The target is holo-[acyl-carrier-protein] synthase, the enzyme that attaches a phosphopantetheine arm to acyl carrier protein. The site is mostly a face of β-strands, mixing hydrophobic side chains with serines, bordered by a charged loop and a lysine from a helix.

Target sequence: MLTTGVDFVEIDRIASVLQRYGDRFLRRVFTPGEIAYCRGRAPNLAARFAAKEAVMKSLGTGFRGVGWRDVEVVRAPSGAPSPRLHGRARRRAERLGVTEIAISLSHSRDFAMVVAVASRPDTDESREAAAATLWGDDTAPRSG

The binder is a 94-residue minibinder that meets this face with its first two helices.

Starting sequence: SLADAFKEALEDLKKKVRRYRKRAKHPSQEDLKVIVKLFVKLLGYLGNEEIAKEAKKYEKKLKKAAKKGPDKFFEEFEEATDKMKEVLSEVFNR

The two are predicted to dock like this:
């Protein structure tokens, strides 16, 4: 089963919200890890914001009852960006049987652009790596 | 179906690109190539060799269109997404 989400976010909109609200905006929307990684850079923040929206769309939901920080962009061991799910986003993915979400983050000068694809991995090795990244711990269900 | 899921994704991408066209001021060739990259990446997630081959054909056309300017790019992008939806139907309805 494959499902998808796409989102584009205007970088200047994120920059404006950051200028107006500062740390309040950052702490409401981003995890401490995301804040540390982005270092206040609007393109990187916009990419994470767009990733959160694209990932939630791929799970068949908007932000109805799901917090922005329920979808965290982390770095996989390869160094590539990857989502990690918490709270209601994680529970939604579990109900759908989703064990892997791939994302591609890019930006032009003006927009952050993200595609997300939610799926089940094809191999045991891919399933283990994807589950560890997606759930954010090594105690994630692997074999029951 | 799998084809339907990706056809909906292509339609959503097309709508996002239409908004981009209205909001972006003087997109450069490099800005437009980001959209081409997303198009190819989305279709590549399907993991189907025939779809990937067709997506590569349109990648080439879209990069050429980007060199000619934004208006030509956006026209070709509309056509590319519509054609890829047809290809998805053909590949998965056989």
């Amino acid at each position: 089963m494959l499902t998808t989400g796409v989102d584009f976010v205007e970088i200047d909109r994120i920059a404006s919200v950051l200028q107006r609200y500062g740390d309040r905006f950052l702490r409401r929307v981003f995890t401490p890890g995301e804040i540390a990684y982005c270092r206040g850079r609007a393109p990187n923040l916009a990419a994470r914001f767009a990733a959160k929206e694209a990932v939630m769309k791929s799970l068949g939901t908007g932000f109805r009852g799901v917090g922005w920080r329920d979808v965290e962009v982390v770095r996989a061991p390869s160094g590539a960006p990857s989502p990690r799910l918490h709270g209601r986003a994680r529970r939604r993915a579990e109900r759908l049987g989703v064990t892997e979400i791939a994302i591609s983050l890019s930006h032009s000068r003006d927009f952050a652009m993200v595609v997300a694809v939610a799926s089940r991995p094809d191999t045991d090795e891919s399933r283990e790596a994807a589950a560890a990244t997606l759930w954010g711990d090594d105690t994630a269900p692997r074999s029951g | 179906s799998l084809a339907d899921a990706f056809k909906e994704a292509l339609e959503d991408l097309k709508k996002k690109v239409r908004r981009y066209r209205k909001r972006a001021k003087h997109p450069s060739q490099e800005d437009l190539k980001v959209i081409v990259k997303l198009f190819v990446k989305l279709l590549g997630y399907l993991g189907n060799e025939e779809i990937a081959k067709e997506a590569k054909k349109y990648e080439k056309k879209l990069k050429k269109a980007a060199k000619k300017g934004p208006d030509k790019f956006f026209e070709e992008f509309e056509e590319a997404t519509d054609k890829m939806k047809e290809v998805l139907s053909e590949v998965f309805n056989r």

Each mutant is made from the working design, the best sequence so far, and compared with it. All structures and binding changes here are a computational model's predictions, not experimental observations.

## Mutant 1

Ala9Gly and Leu38Gln, placed in the starting design, are predicted to be strongly favorable to binding. On helix 2, Leu38 lies against target Phe8, Met113 and Val115. Gln38 instead hydrogen-bonds to the target's Ser104 side chain and the backbone of Ser104 and Met113, suggesting that an amide suits these exposed polar groups. On helix 1, Gly9 largely gives up alanine's contact with target Thr4, while binder Ala5 gains a backbone hydrogen bond to it. Neither substitution can be credited alone, and both enter the working design.

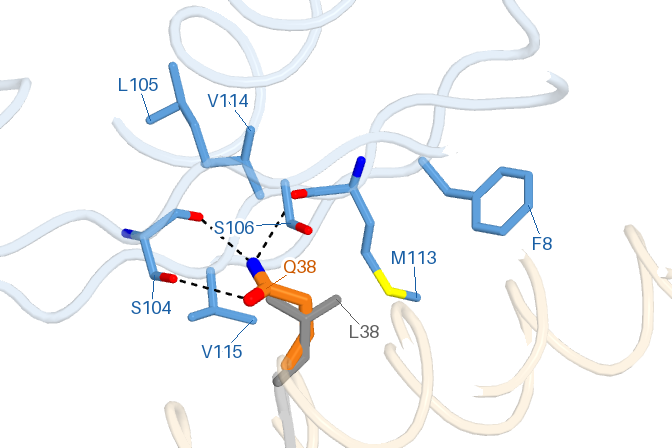
Leu38Gln near target Phe8, Ser104, Met113 and Val115, with the old side chain gray, the new one orange and target residues blue. Only one of the repeated predictions is pictured each time, with dashes for its possible hydrogen bonds; the text counts only contacts that most of the models share.

## Mutant 2

Here is the prediction for Asp12Glu, Val34Ile and Gln38Phe: binding is sharply down. Glu12 keeps the salt bridge to target Lys57, and Ile34 trades target Ser106 and His107 for Met113. Phe38 touches more of the strands than glutamine but cannot replace its hydrogen bonds, a plausible cost. The working design stays.

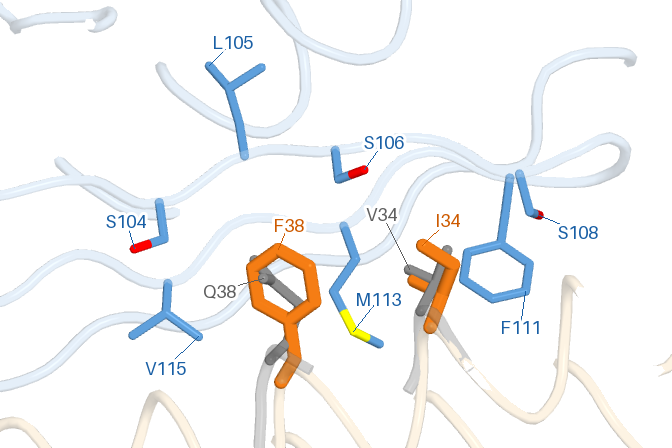
Gln38Phe and Val34Ile near target Ser104, Ser106, Phe111 and Met113.

## Mutant 3

So, the Lys41Leu and Leu42Asp mutant versus the working design: it is predicted to bind far more weakly. Position 41 moves from target Ser104 to Val6, position 42 loses its packing against target Thr4 and Val115, and the whole binder shifts. A carboxylate probably fits poorly where leucine covered a largely nonpolar patch.

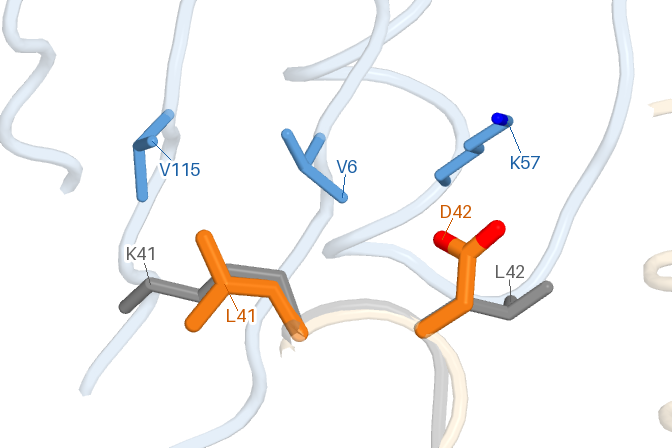
Leu42Asp and Lys41Leu near target Val6, Lys57 and Val115, with the old binder superimposed on the new placement.

## Mutant 4

In the model, Leu2Val, Leu42Met and Tyr45His together seem unfavorable to binding. On helix 2, His45 still reaches target Ala102 and Val117 but loses tyrosine's backbone hydrogen bonds and its contacts with Ser104 and Val115. Met42 retains target Val115, while Val2 only grazes the target's Leu2. Thinner coverage of the strands may explain the decline.

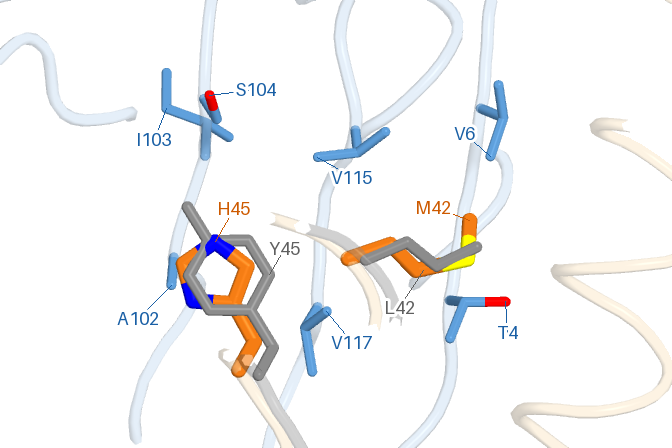
Tyr45His and Leu42Met near target Val6, Ala102, Val115 and Val117.

## Mutant 5

The computed call for Asp12Asn and Glu30Ala is that binding is flat. Asn12 loses the salt bridge to target Lys57, and Ala30 hardly reaches Ser108 in the target loop. Neither acid appears essential in this background, and the working design is unchanged.

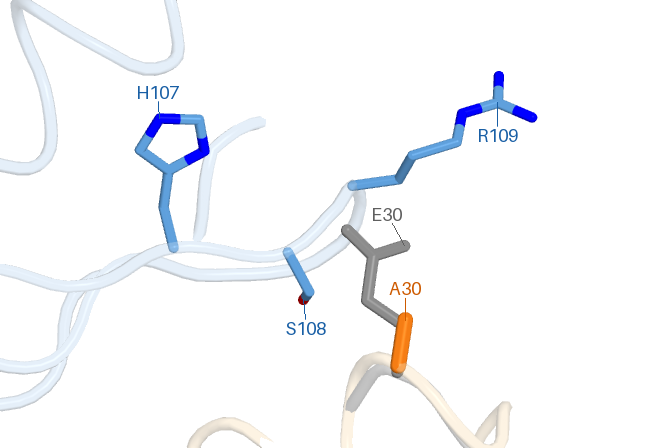
Glu30Ala beside target His107, Ser108 and Arg109.

## Mutant 6

Set Asp12Glu with Tyr20Phe against the working design: the two are expected to bind about equally. Glu12 preserves the bridge to target Lys57. Further along helix 1, Phe20 loses the hydrogen bond to target Asp110 but still rests against Phe8 and Phe111, so the ring seems to matter more than the hydroxyl. The pair is not adopted.

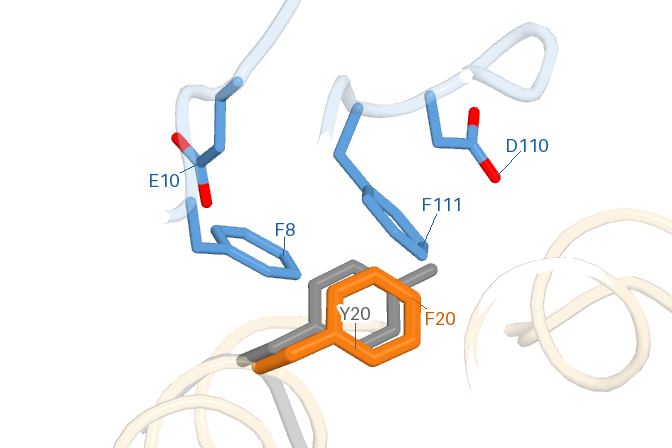
Tyr20Phe among target Phe8, Glu10, Asp110 and Phe111.

## Mutant 7

Leu13Met, Lys16Tyr and Tyr20Phe, placed in helix 1 of the working design, are predicted to favor binding. Lys16 holds a positive charge near target Lys57. Tyr16 removes that likely repulsion and hydrogen-bonds to target Asp7 and Lys57, still touching Val6 and Phe8. Met13 keeps leucine's partners, target Val6 and Met113, and Phe20 keeps the ring contacts. Elsewhere, binder Asp12 loses its salt bridge and Glu30 gains a hydrogen bond to the backbone of target Arg109.

Tyr16 offers the clearest rationale, but it is not tested alone. All three substitutions are carried forward.

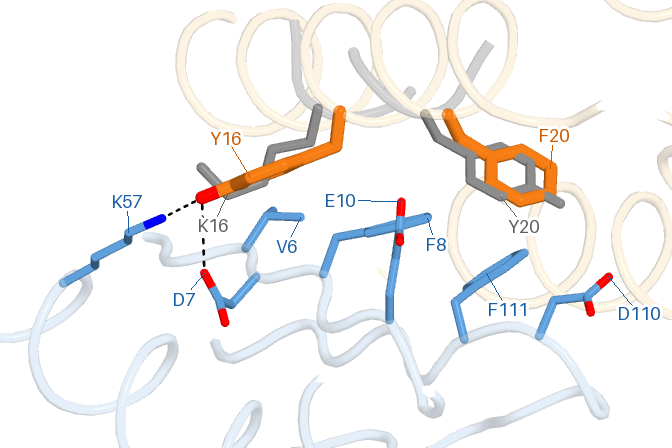
Lys16Tyr and Tyr20Phe near target Asp7, Phe8, Lys57 and Phe111.

## Mutant 8

Here is the prediction for Phe20Tyr, Gln38Phe and Leu46Ala: binding is down. Tyr20 restores a hydrogen bond to target Asp110, and Leu46 has little contact to lose. Suspicion therefore falls on Phe38, which again exchanges hydrogen bonds to target Ser104 and Met113 for broader packing.

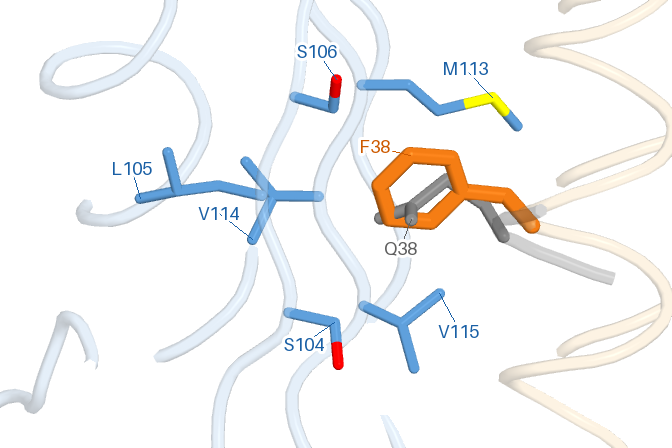
Gln38Phe over target Ser104, Ser106, Met113 and Val115.

## Mutant 9

So, Glu30Thr with Asp31Val versus the working design: the mutant is modelled as binding much more weakly. Both helix 2 positions face the target loop. Thr30 loses glutamate's salt bridge and backbone hydrogen bond to target Arg109, while Val31 touches target Ser108 but cannot hydrogen-bond to it. Losing these polar links together probably loosens the hold on the loop.

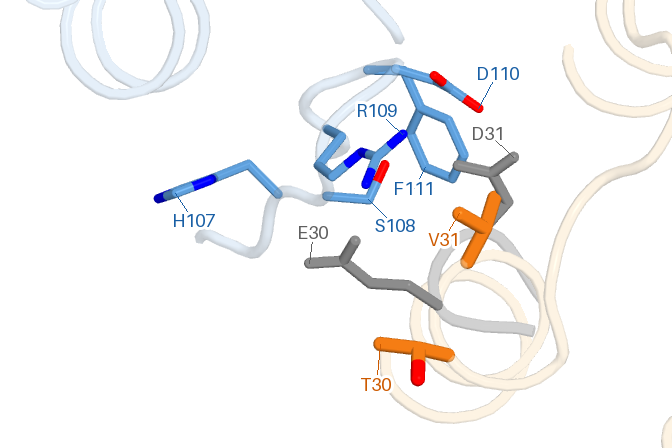
Asp31Val and Glu30Thr beside target Ser108, Arg109, Asp110 and Phe111.

## Mutant 10

Phe6Gln, Glu30Asp and Gln38Tyr together seem, by prediction, strongly unfavorable to binding. Gln6 gives up packing against target Leu2 and Val117, and the shorter Asp30 loses the salt bridge to target Arg109. Tyr38 makes hydrogen bonds along target Ser104 to Ser106 but lacks glutamine's link to the Met113 backbone. Any of these changes could contribute.

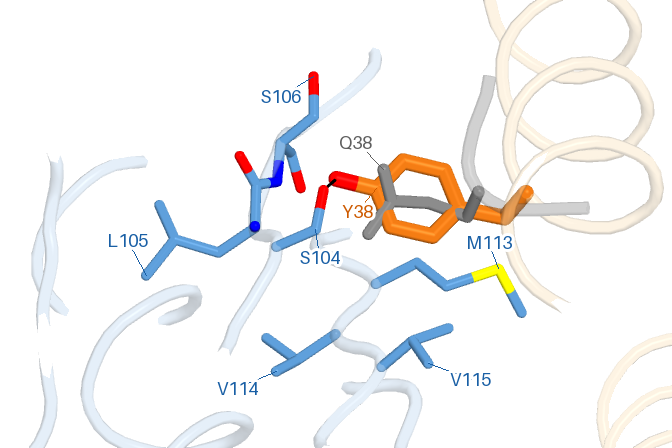
Gln38Tyr near target Ser104, Leu105, Ser106 and Met113.

## Mutant 11

The computed call for Arg19Met and Leu42Gly is that binding is steeply down. The binder can no longer be placed reliably, so its new contacts are unknown. Arg19 has no stable partner, whereas Leu42 covers target Thr4 and Val115. Glycine removes that packing and tends to destabilize helices, making it the likelier cause.

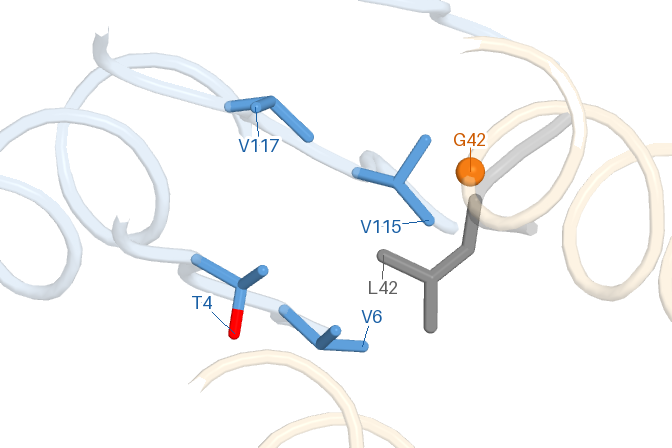
Leu42Gly near target Thr4, Val6, Val115 and Val117, with the mutant superimposed on the earlier design's placement.

## Mutant 12

Compare Asp31Tyr plus Lys37Ser with the working design: predicted binding is far weaker. Tyr31 keeps contact with target Phe111 but loses the hydrogen bond to Ser108, and Ser37 no longer reaches target Ser106. Helix 2 thus loses two attachments, either of which may matter.

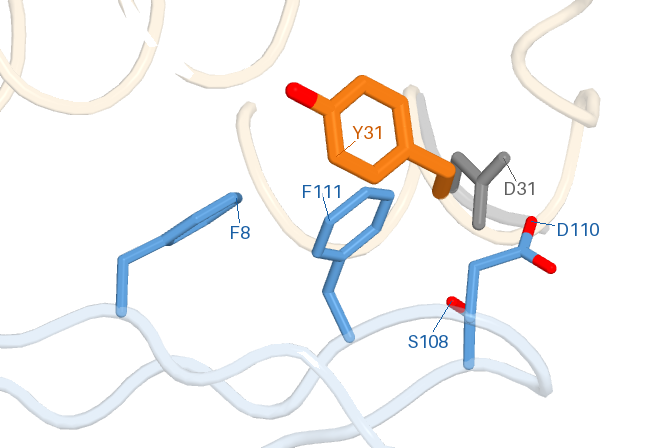
Asp31Tyr among target Phe8, Ser108, Asp110 and Phe111.

## Mutant 13

In the model, Leu2Pro and Tyr45Phe seem inconsequential for binding. At the start of helix 1, Pro2 still touches the target's Leu2. Phe45 keeps all of tyrosine's packing and loses the hydrogen bond to the backbone of target Ile103, which appears dispensable. The working design stands.

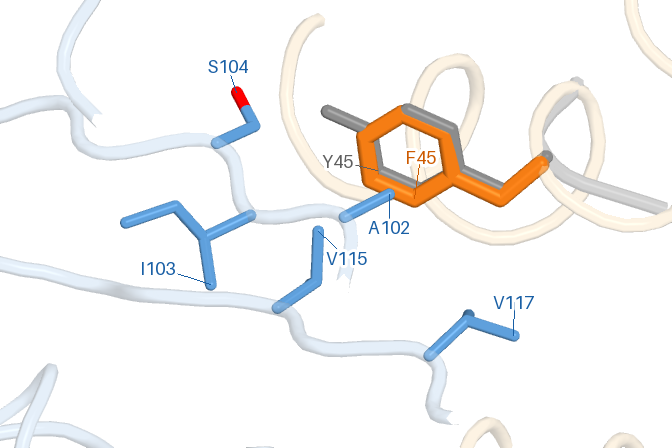
Tyr45Phe over target Ala102, Ile103, Ser104, Val115 and Val117.

## Mutant 14

Here is the prediction for Tyr16Val, Gln38Phe and Tyr45Lys: binding is sharply down. No trustworthy bound structure emerges, so we can reason only from the old contacts. The mutant removes the groups that hydrogen-bond to target Asp7, Lys57 and Ser104, and puts a charge where tyrosine covered target Val115 and Val117.

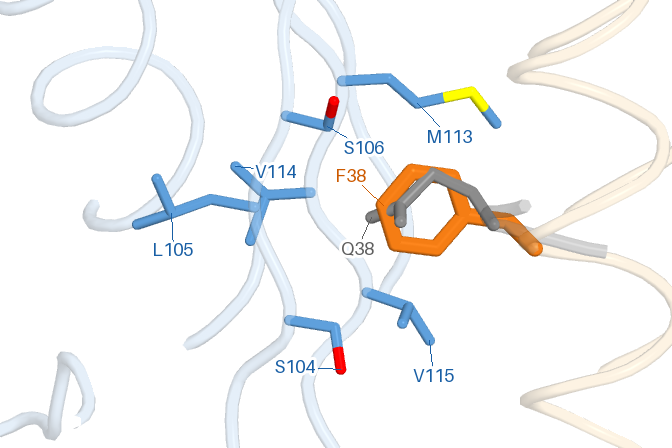
Gln38Phe with target Ser104, Ser106, Met113 and Val115.

## Mutant 15

So, Glu30Lys, Val34Phe and Tyr45Phe versus the working design: the mutant is expected to bind much more weakly. Lys30 reverses the charge facing target Arg109 and loses its contacts. Phe34 adds target Met113 to valine's partners, though its bulk may crowd the loop. Phe45 packs as it does in mutant 13, which points toward the other two substitutions.

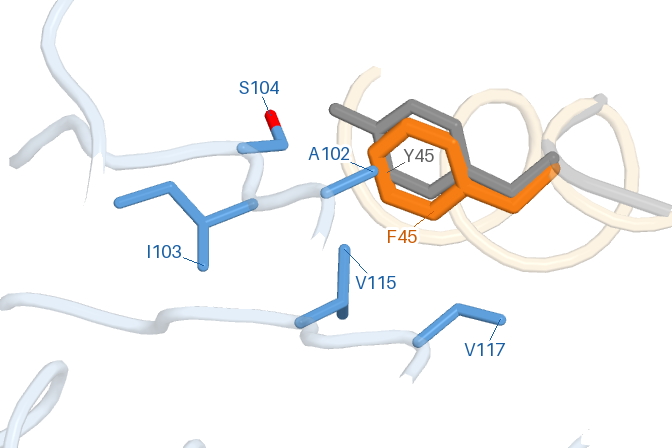
Tyr45Phe near target Ala102, Ile103, Val115 and Val117.

## Mutant 16

Asp31Leu and Lys37Ile, placed in the working design, are predicted to be strongly unfavorable to binding. Leu31 contacts target Phe8 and Phe111 but forfeits the hydrogen bond to Ser108, and Ile37 only brushes target Ser106. The new hydrophobic contact apparently does not repay these losses.

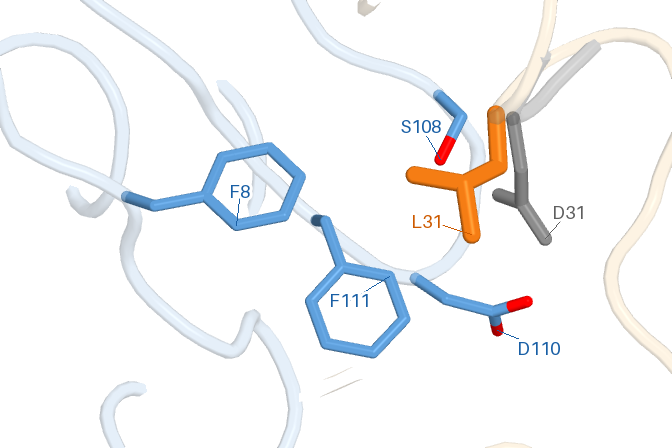
Asp31Leu among target Phe8, Ser108, Asp110 and Phe111.

## Mutant 17

The computed call for Arg19Val, Asp31His and Leu42Val is that binding is far down. The bound arrangement is too uncertain for contacts to explain this. Histidine may disturb the link to target Ser108, valine may fall short of leucine's reach to target Val115, and both valines are relatively poor helix formers.

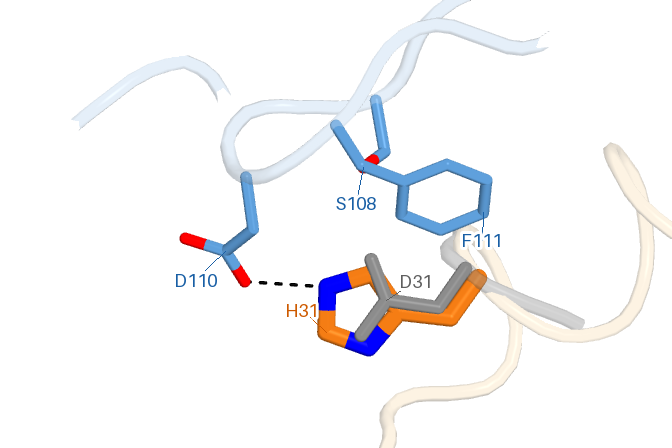
Asp31His beside target Ser108, Asp110 and Phe111.

## Mutant 18

Set Leu2Phe with Phe6Asn against the working design: they are predicted to bind about the same. Phe2 moves from target Leu2 to Met1, while Asn6 loses most of phenylalanine's packing. Binder Gly9 gains a backbone hydrogen bond to target Thr4, and Leu42 reaches target Val6, perhaps compensating. Neither substitution is kept.

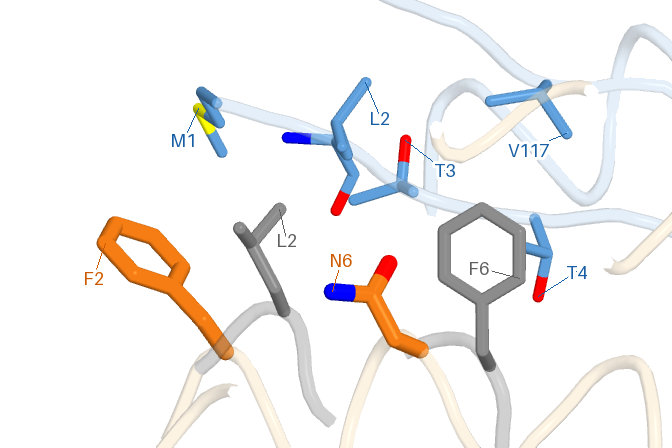
Phe6Asn and Leu2Phe near target Met1, Leu2, Thr4 and Val117.

## Mutant 19

Asp31Asn and Tyr45Met seem inconsequential for modelled binding. Asn31 keeps the hydrogen bond to target Ser108 and adds one to Asp110, where aspartate faced a like charge. Met45 covers the same target residues as tyrosine, without the bond to Ile103. Both appear to preserve what matters, but the working design is retained.

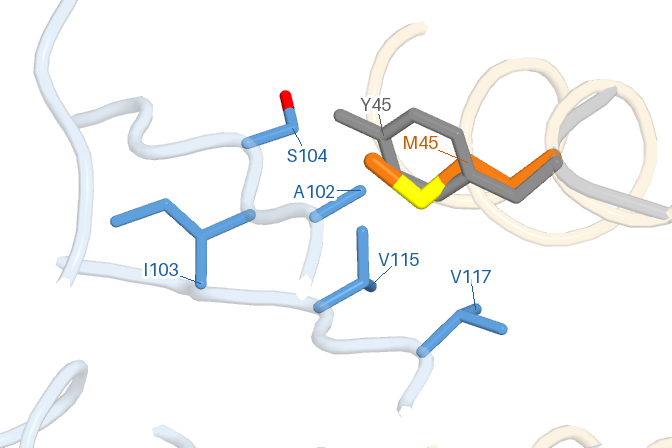
Tyr45Met over target Ala102, Ile103, Ser104, Val115 and Val117.

## What the target wants

The best design is mutant 7, which carries Ala9Gly, Leu13Met, Lys16Tyr, Tyr20Phe and Leu38Gln. It is predicted to bind far better than the start, with a confidently modelled interface.

Final sequence: SLADAFKEGLEDMKKYVRRFRKRAKHPSQEDLKVIVKQFVKLLGYLGNEEIAKEAKKYEKKLKKAAKKGPDKFFEEFEEATDKMKEVLSEVFNR

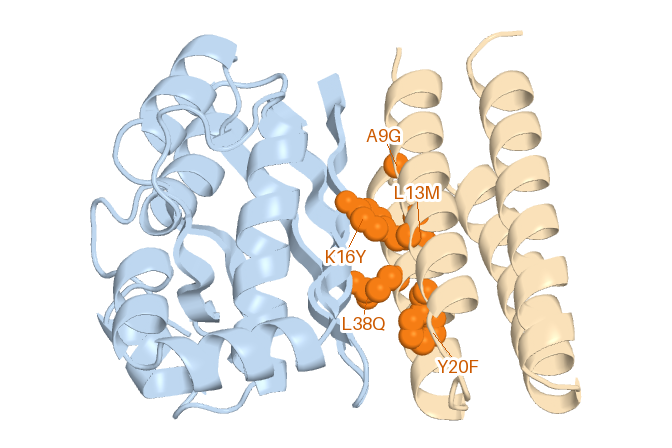
The final complex, with the target pale blue, the binder pale orange and side chains that differ from the start as orange spheres.

Because substitutions come in groups, the preferences of single positions remain inferences. On helix 2, the predictions favor glutamine at 38, bonding to target Ser104 and the Met113 backbone, and leucine at 42, covering target Thr4 and Val115. Position 31 suits a small polar side chain, aspartate or asparagine, that bonds to target Ser108. Glu30, Val34 and Lys37 are worth keeping along the target's Ser106 to Arg109 stretch, although an earlier background tolerates alanine at 30. Position 45 suits a large, mostly nonpolar side chain: tyrosine, phenylalanine or methionine.

On helix 1, the predictions favor tyrosine at 16 beside target Asp7 and Lys57, a hydrophobic residue at 13, and an aromatic ring at 20 against target Phe8 and Phe111. Binder positions 2 and 12 look permissive, as may position 6.

The predictions argue against aromatic rings at binder position 38, bulky or hydrophobic residues at 31, charged or smaller ones at 42, and lysine at 30 or 45. More packing alone is not enough: the designs predicted to bind best cover the target's hydrophobic patches while supplying hydrogen bonds to its serines and exposed backbone.